A tyrosine sits on a helix of a bacterial DUF4180 domain-containing protein, offering a broad aromatic ring to an approaching partner. This protein is the target, and the binder is a nanobody (VHH). Every statement about binding here rests on a computed assessment of a predicted structure, and nothing has been measured.

Target sequence: MTDGTDTTGGTAGTDRAEHIGGTTVLFCAAEGPLIRGTQDALDVIGAASGAGAAWAAVPAGRLHEDFFRLRTGVAGEVTQKFAQYGVGLAVVGDIGAHTATGTALRDLVREGNRGSALWFVADPDELRARLSPATGDRARP

Starting nanobody: QLQLVESGGGLVQAGGSMRLSCAASRNIADMMVGWHRQAPGKQRELVAKIFGRYPYYADSVKGRFTISRDNTKNTVYLQMNSLKVEDTAVYYCAAFDAPLDITYWGQGTQVTVSS

Computed backbone of the complex, before any changes:
């Protein structure tokens, strides 16, 4: 009873790589350890590296609530690691509960979404659209 | 500050196997480490890398080569099976220190595959 369930047994799990617009994206599983700091970020970055991915798409529910409380420093710590390893971070899902109560997170979301390395998107199709522009723009980490 | 020393290269017939080793002078468990190769007249290319438990392979070597590491020995391995003449190259070990944005390189070891 030790093998045969590795995709559901809690290791590299149900992450899924998808090729979009000339780049590879690792779509992280909705279930899994919360991402709270450097070691959690490095595990996701490693999984992206193993998939040949330039982006990791992380469901918002995989991020510890402290990520969205900017004064904790968690967002800074996590996003710095993604930048150091050249992996784009896309936070996927509804974060309205977090943005409703403060301007600092809203500012981060606005500035991130204007850039090329940290995106907050409502769903996976928004991410696909950003990476597959109709005019031939190239995706960038 | 970090020294990488490759060993295990040499001459092998096509279809054969060879294992390369890369010994590091200090702990590299937190680094992205891997193997690159450079054939005569060609640019250096990534062969395989590993970060944590996650290996990655170039398409040209998938299913034939295996990267592994032994962190208790600060050593990275490349097991090369089903070798082809086009695998002939100097193989380099590399380790990437992301906080310092520095890549350390070994001196290289020659692998020659004869038909």

Residues are numbered sequentially along each chain, not by an antibody scheme. In the starting model, binder Phe51 in CDR2 rests against that tyrosine, Tyr85, and against target Leu42, Ile45 and Gly46. Binder Tyr54 covers target Asp43, Gly46 and Ala47, while binder Tyr56 lies over target Gly50, Ala51 and Gly52. From CDR3, Ala98 meets target Gln84 and Tyr85. Each candidate is made from the best design so far, called the reference, and compared with it. All swaps are in the binder.

## Candidate 1: F51L and P99D

With F51L in CDR2 and P99D in CDR3, predicted binding is stronger. Leu51 keeps the phenylalanine's contacts with target Leu42, Ile45, Gly46 and Tyr85, using a smaller, aliphatic side chain. Where Pro99 only grazes target Lys81 and Gln84, Asp99 forms a salt bridge to the first and a hydrogen bond to the second. Elsewhere, binder Asp30 gains a hydrogen bond to target Gln39, and binder Arg53 settles against target Asp43 with a backbone hydrogen bond. Neither swap can be credited alone, and both enter the new reference.

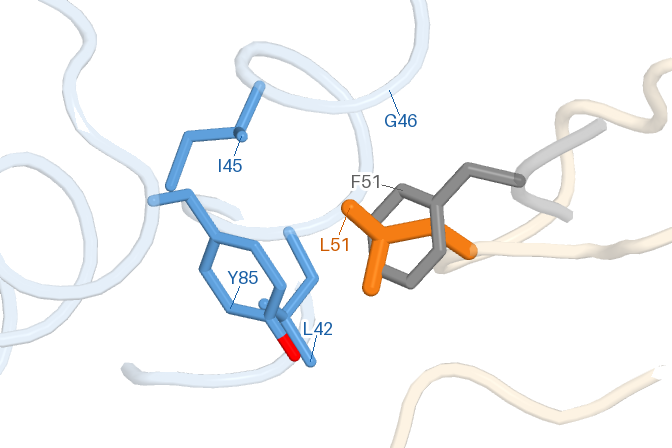
F51L beside target Leu42, Ile45, Gly46 and Tyr85, with the old side chain in gray, the new one in orange and the target's residues in blue. In every panel, a dashed line is a polar contact in that particular model; the description keeps to bonds found in a majority of the models.

## Candidate 2: L51W

L51W is expected to reduce affinity sharply. The nanobody can no longer be placed on the target with confidence, so there are no new contacts to read. A reasonable inference is that the indole is too large for the space that leucine occupies among target Leu42, Ile45, Gly46 and Tyr85. Leucine stays.

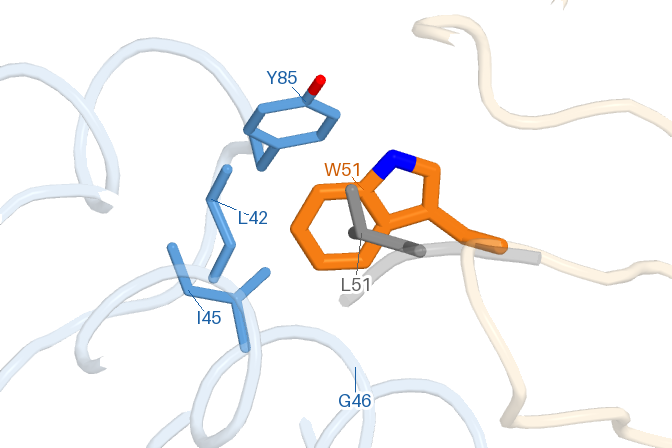
L51W with target Leu42, Ile45, Gly46 and Tyr85.

## Candidate 3: Y54I

The modelled interaction gets stronger with Y54I in CDR2. Ile54 still lies against target Asp43 and Gly46, though it gives up the tyrosine's contact with Ala47. The gains appear elsewhere: binder Arg53 forms a salt bridge with target Asp40, binder Met32 makes a backbone hydrogen bond to target Tyr85, and binder Asp30 replaces Asp99 as the salt-bridge partner of target Lys81. The more compact side chain may let the neighbouring loops seat better against the helices. This candidate becomes the reference.

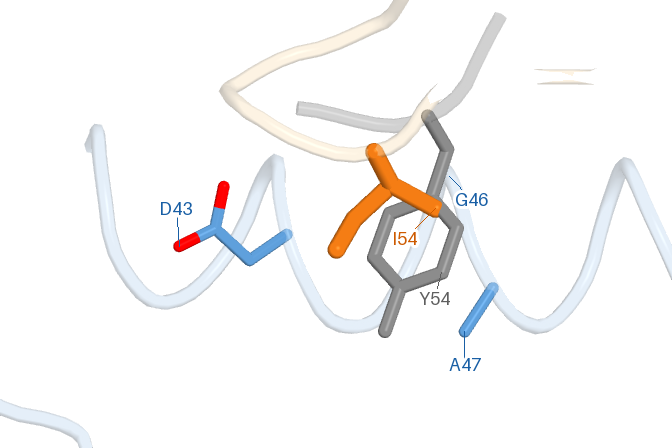
Y54I against target Asp43, Gly46 and Ala47.

## Candidate 4: R53Y

Predicted binding is much weaker after R53Y in CDR2. The arginine pairs its positive charge with target Asp40 and Asp43, about a helical turn apart. Tyrosine keeps the backbone hydrogen bond to Asp43 but leans on target Gln39 and makes neither salt bridge. The bond from binder Met32 to target Tyr85 also goes. A large neutral ring seems a poor match for this acidic patch, and Arg53 is retained.

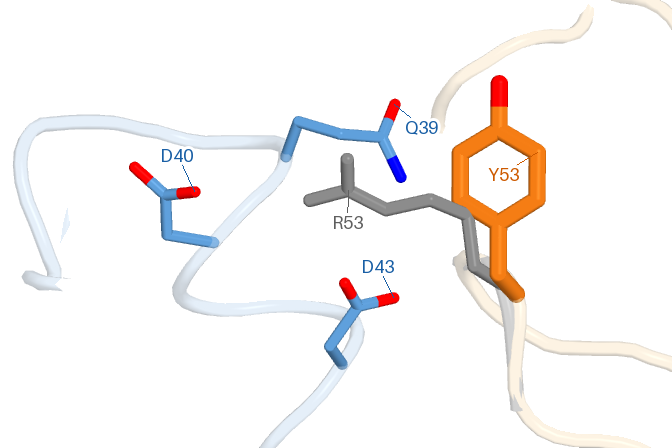
R53Y near target Gln39, Asp40 and Asp43.

## Candidate 5: D30R

The charge reversal D30R, in CDR1, is expected to give a far weaker binder. Asp30 touches target Leu42, pairs with Lys81 and makes a backbone hydrogen bond to Tyr85. Arg30 instead rests on target Thr38 and brings a positive charge close to Lys81, which probably repels it. Binder Asp99 recovers its bridge to that lysine, but the links from binder Met32 to target Tyr85 and from binder Arg53 to target Asp40 are lost. The reference stands.

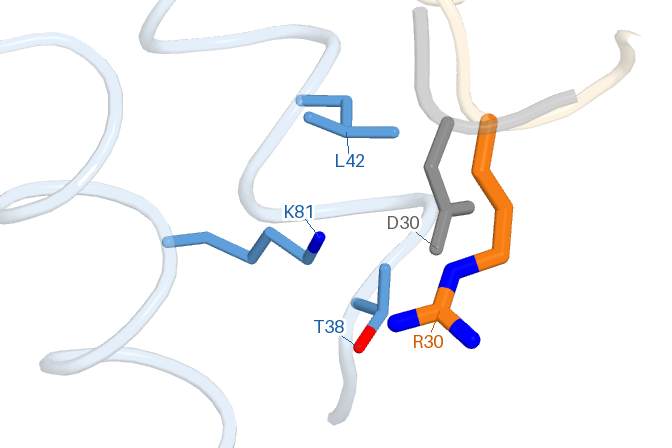
D30R among target Thr38, Leu42 and Lys81.

## Candidate 6: F96R

F96R in CDR3 reduces predicted binding. Phe96 lies against target Tyr85, whereas arginine makes only glancing contact. The likely cost is the loss of a flat, nonpolar surface beside the tyrosine, which a flexible, charged side chain replaces poorly. Phenylalanine is kept.

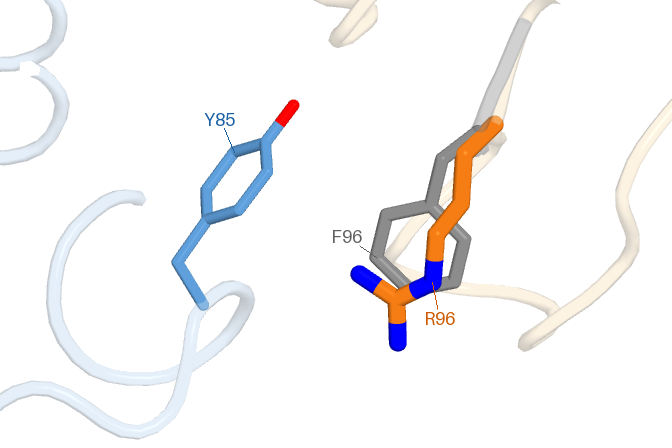
F96R next to target Tyr85.

## Candidate 7: D30N

With D30N, the modelled interaction gets weaker. Asparagine has nearly the shape of aspartate but no charge, and it hydrogen-bonds to target Gln39 in place of the contacts with Leu42, Lys81 and Tyr85. Binder Asp99 again takes up the lysine, while binder Met32 loses both its hydrogen bond and its packing with Tyr85. The order of acid, then neutral amide, then base suggests that negative charge matters here. The swap is dropped.

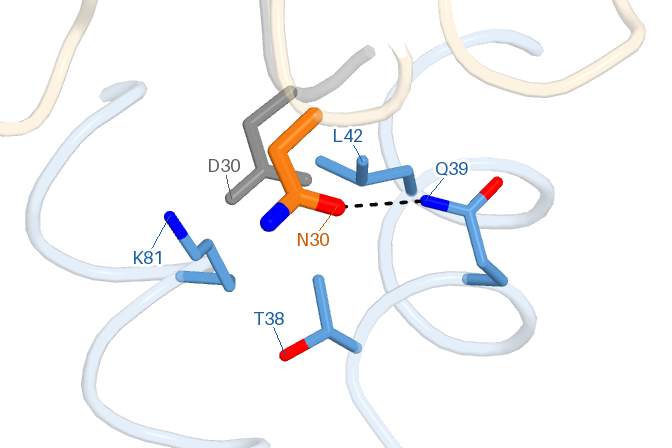
D30N with target Thr38, Gln39, Leu42 and Lys81.

## Candidate 8: D30E

D30E is expected to enhance affinity. Glutamate preserves the contact with target Leu42, the salt bridge to Lys81 and the backbone hydrogen bond to Tyr85, and it also reaches Thr38. Its extra methylene plausibly adds packing surface while leaving the carboxylate within range of the lysine. Glu30 is carried into the new reference.

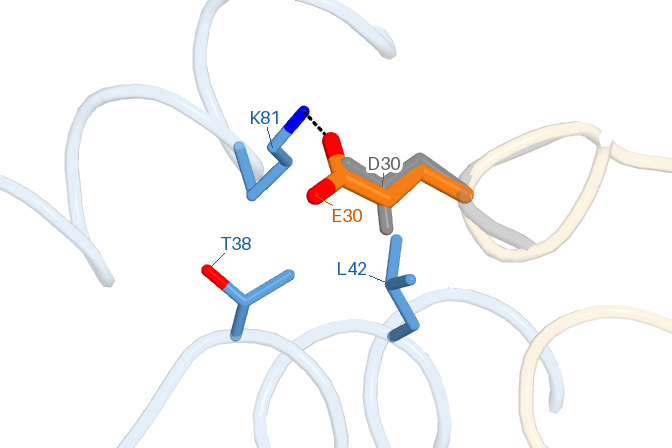
D30E near target Thr38, Leu42 and Lys81, with the old binder laid onto the new pose.

## Candidate 9: K49Y and R53H

Predicted binding is essentially unchanged by K49Y and R53H together in CDR2. Binder Tyr49 hydrogen-bonds to target Ser49, just as the lysine does. His53 keeps the backbone hydrogen bond to target Asp43 but loses the salt bridges to Asp40 and Asp43, and binder Leu51 loses touch with target Leu42.

The contacts do not explain why these losses cost so little. Histidine may fit where the larger tyrosine does not, or the swap at position 49 may compensate. The salt bridges are apparently dispensable in this combination, but neither swap is adopted.

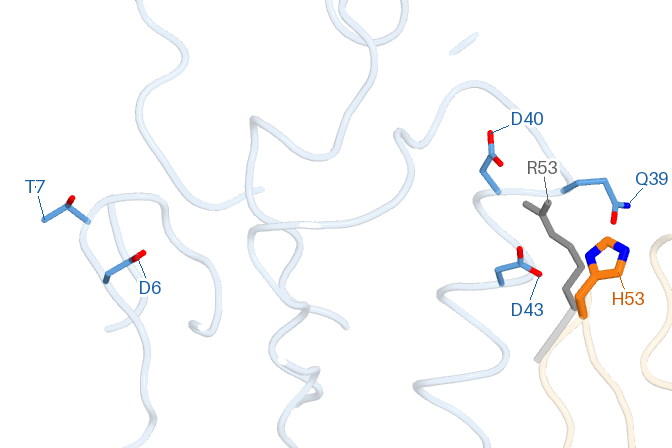
R53H with target Asp6, Thr7, Gln39, Asp40 and Asp43.

## Candidate 10: A29F

A29F in CDR1 leaves the modelled interaction about as strong as before. Alanine just brushes target Leu42, while phenylalanine lies against Gln39. A ring laid on a polar, flexible side chain may bury too little nonpolar surface to matter. The reference keeps Ala29.

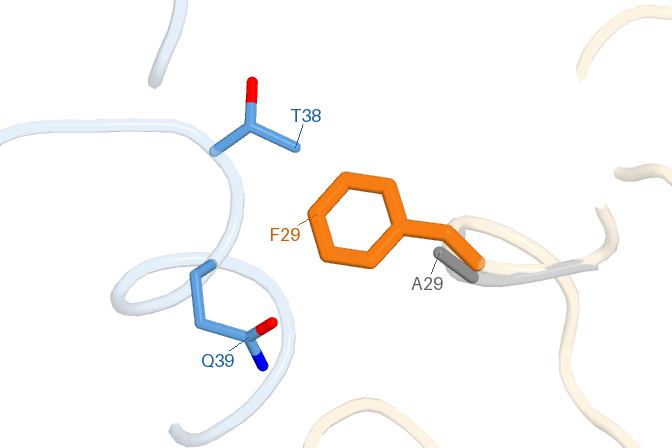
A29F beside target Thr38 and Gln39.

## Candidate 11: G52T

G52T in CDR2 greatly reduces predicted binding. Binder Gly52 sits at the edge of contact with target Gln39, Leu42 and Asp43. Threonine presses on Leu42, and the nanobody shifts. Binder Glu30 leaves target Thr38, and binder Met32 and Lys49 lose their hydrogen bonds to target Tyr85 and Ser49, although binder Asp99 regains target Lys81. Glycine probably allows a close approach, or a backbone conformation, that a side chain obstructs. It remains in the reference.

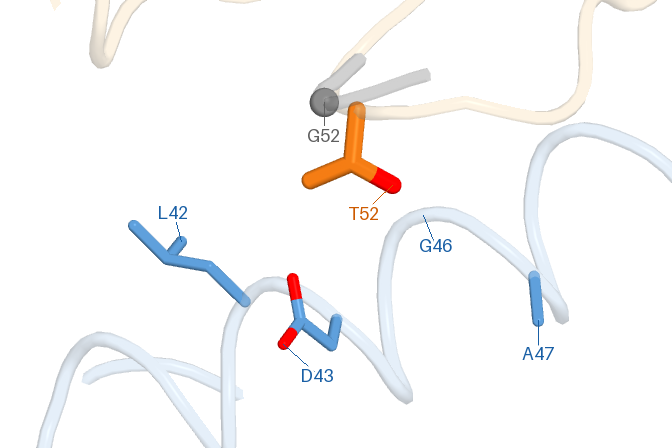
G52T near target Leu42, Asp43, Gly46 and Ala47, with the old binder superposed on the new pose.

## Candidate 12: I54Y

Restoring the starting residue with I54Y makes the modelled interaction much weaker. In the current reference, Ile54 touches target Asp43, Gly46 and Ala47. Tyrosine holds only Gly46 and Ala47, the pose moves, and binder Arg53 loses its salt bridge to target Asp40. As with candidate 3, the inference is that a compact side chain here helps its neighbour reach the acidic patch. Ile54 stays.

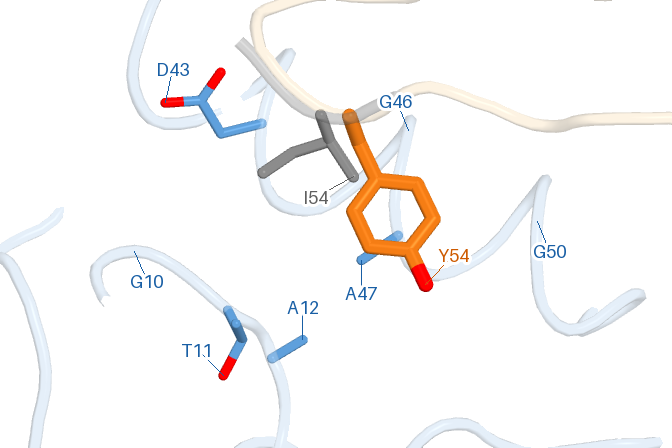
I54Y with target Gly10, Thr11, Ala12, Asp43, Gly46, Ala47 and Gly50.

## Candidate 13: R53W

The R53W candidate is expected to be a much weaker binder. Like tyrosine, tryptophan rests on target Gln39 and keeps the backbone hydrogen bond to Asp43 while forfeiting the salt bridges to Asp40 and Asp43. This time the nanobody also changes position. Since histidine is tolerated in candidate 9, ring bulk may matter alongside the lost charge. The reference keeps arginine.

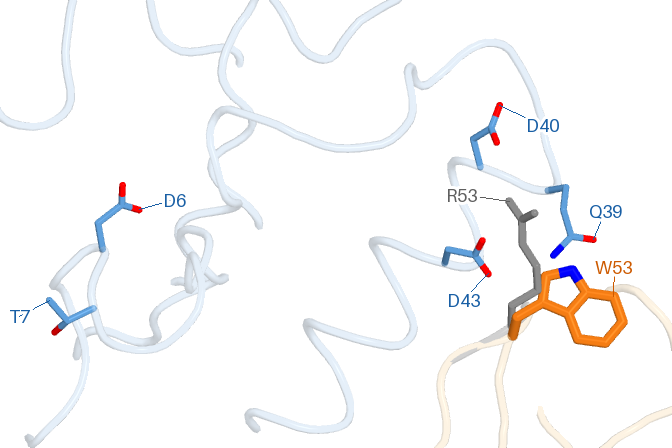
R53W alongside target Asp6, Thr7, Gln39, Asp40 and Asp43.

## Candidate 14: E30D and G52T

Combining E30D with G52T leaves predicted binding far weaker. Thr52 again bears on target Leu42 in a displaced pose. Asp30 now only skims target Tyr85, without the glutamate's hold on Thr38, Leu42 and Lys81. Binder Met32 and Lys49 lose their hydrogen bonds, and binder Leu51 parts from target Leu42. New contacts from binder Tyr56 to target Gly52 and from binder Asp99 to target Lys81 do not make up the difference. Each swap is unfavorable alone, judging by candidates 8 and 11, so both may contribute. Neither is kept.

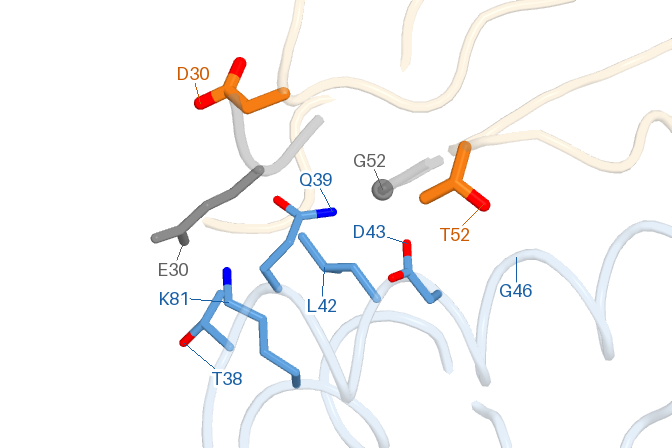
E30D and G52T with target Thr38, Gln39, Leu42, Asp43, Gly46 and Lys81.

## Candidate 15: E30G and K49A

Together, E30G and K49A are expected to reduce affinity severely. No reliable pose emerges, so only the old contacts offer a guide. The swaps remove the glutamate that engages target Thr38, Leu42 and Lys81, and the lysine that hydrogen-bonds to target Ser49. Other swaps at position 30 make the missing acid a plausible cause, but the two effects cannot be separated. The reference is unchanged.

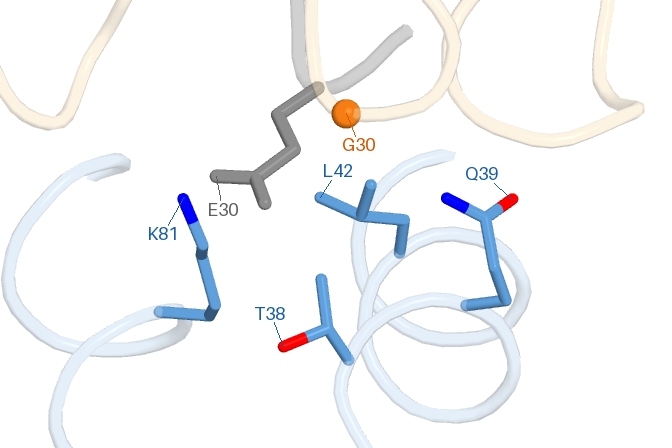
E30G near target Thr38, Gln39, Leu42 and Lys81.

## Candidate 16: A98V

Predicted binding is weaker with A98V in CDR3. Valine meets target Gln84 and Tyr85 as alanine does, but binder Met32 no longer lies against Tyr85. The branched side chain may crowd the binder residues gathered around that ring. Alanine is retained.

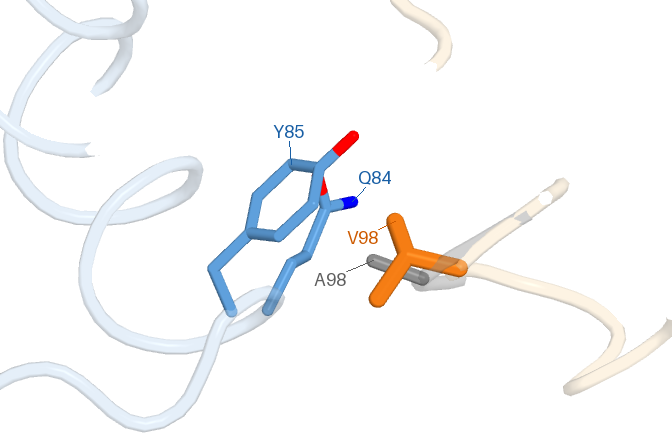
A98V against target Gln84 and Tyr85.

## Candidate 17: G52K

The modelled interaction gets far weaker with G52K. Where glycine hardly meets the target, lysine hydrogen-bonds to the side chain and backbone of target Gln39, touches Leu42 and forms a salt bridge with Asp43. However, the nanobody moves. Binder Glu30 trades target Thr38 and Lys81 for a hydrogen bond to Gln39, leaving Lys81 to binder Asp99, and binder Met32 loses its bond to target Tyr85. As with threonine, making room for a side chain appears to cost more than the new contacts repay. Binder Gly52 stays.

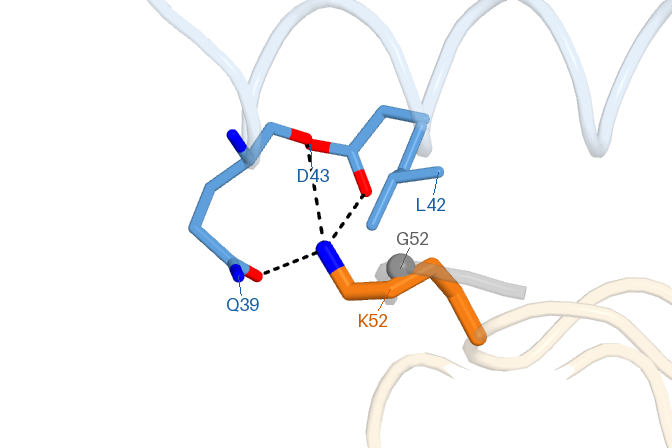
G52K among target Gln39, Leu42 and Asp43.

## Candidate 18: L51V and D99N

The pair L51V and D99N leaves predicted binding about the same. Valine keeps the leucine's contacts with target Leu42, Ile45, Gly46 and Tyr85. Asp99, which has no salt bridge in the reference, only grazes target Gln84, whereas Asn99 lies against it and forms a hydrogen bond. Both swaps may be neutral, or their effects may cancel. Neither is carried forward.

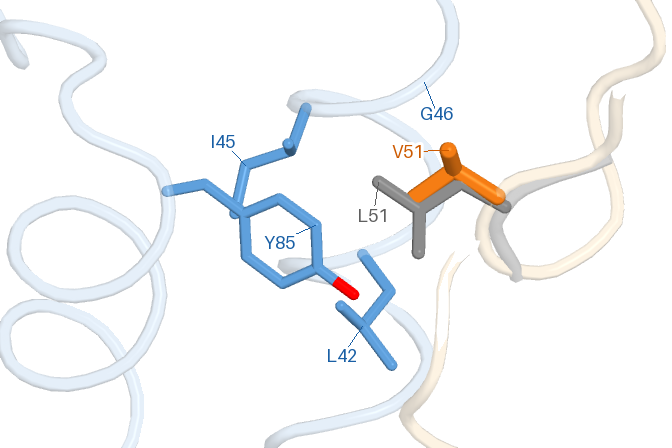
L51V beside target Leu42, Ile45, Gly46 and Tyr85.

## The resulting design

Candidate 8 is the best overall. It carries D30E, F51L, Y54I and P99D, its interface is modelled with confidence, and its predicted binding is far stronger than that of the starting nanobody.

Final sequence: QLQLVESGGGLVQAGGSMRLSCAASRNIAEMMVGWHRQAPGKQRELVAKILGRIPYYADSVKGRFTISRDNTKNTVYLQMNSLKVEDTAVYYCAAFDADLDITYWGQGTQVTVSS

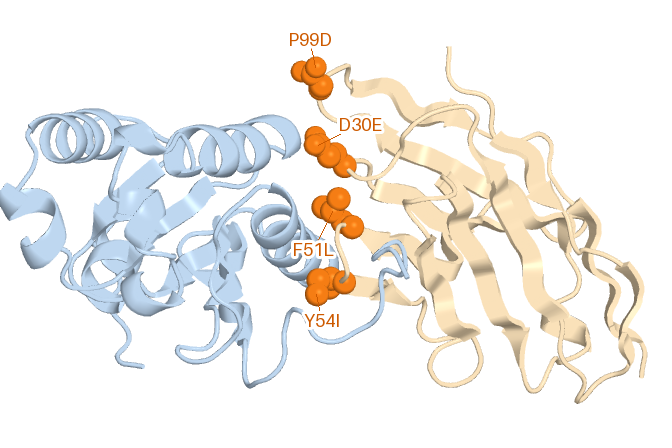
The whole final complex, with the target in pale blue, the binder in pale orange and the side chains that differ from the start as orange spheres.

## What the target wants

The predictions favor a binder that surrounds target Tyr85 with closely fitted nonpolar residues: Met32 with its backbone hydrogen bond, an aromatic Phe96, a small Ala98, and an aliphatic residue at position 51 that also covers target Leu42, Ile45 and Gly46. Leucine serves there, and valine is tolerated alongside D99N. Over target Asp43, Gly46 and Ala47, the preference at binder position 54 is for compact isoleucine.

Complementary charges flank this core. Binder position 30 does best with an acid facing target Lys81, glutamate ahead of aspartate. Arginine at binder position 53 suits target Asp40 and Asp43, though histidine is tolerated alongside K49Y. Binder positions 29, 49 and 99 look more permissive, with the evidence for the latter two coming only from paired swaps.

The predictions argue against tryptophan at binder position 51, large aromatic rings at 53 or 54, a neutral or positive residue at 30, arginine at 96 and extra bulk at 98. They also strongly favor leaving binder position 52 as glycine, since both side chains tried there gain local contacts while displacing the wider interface.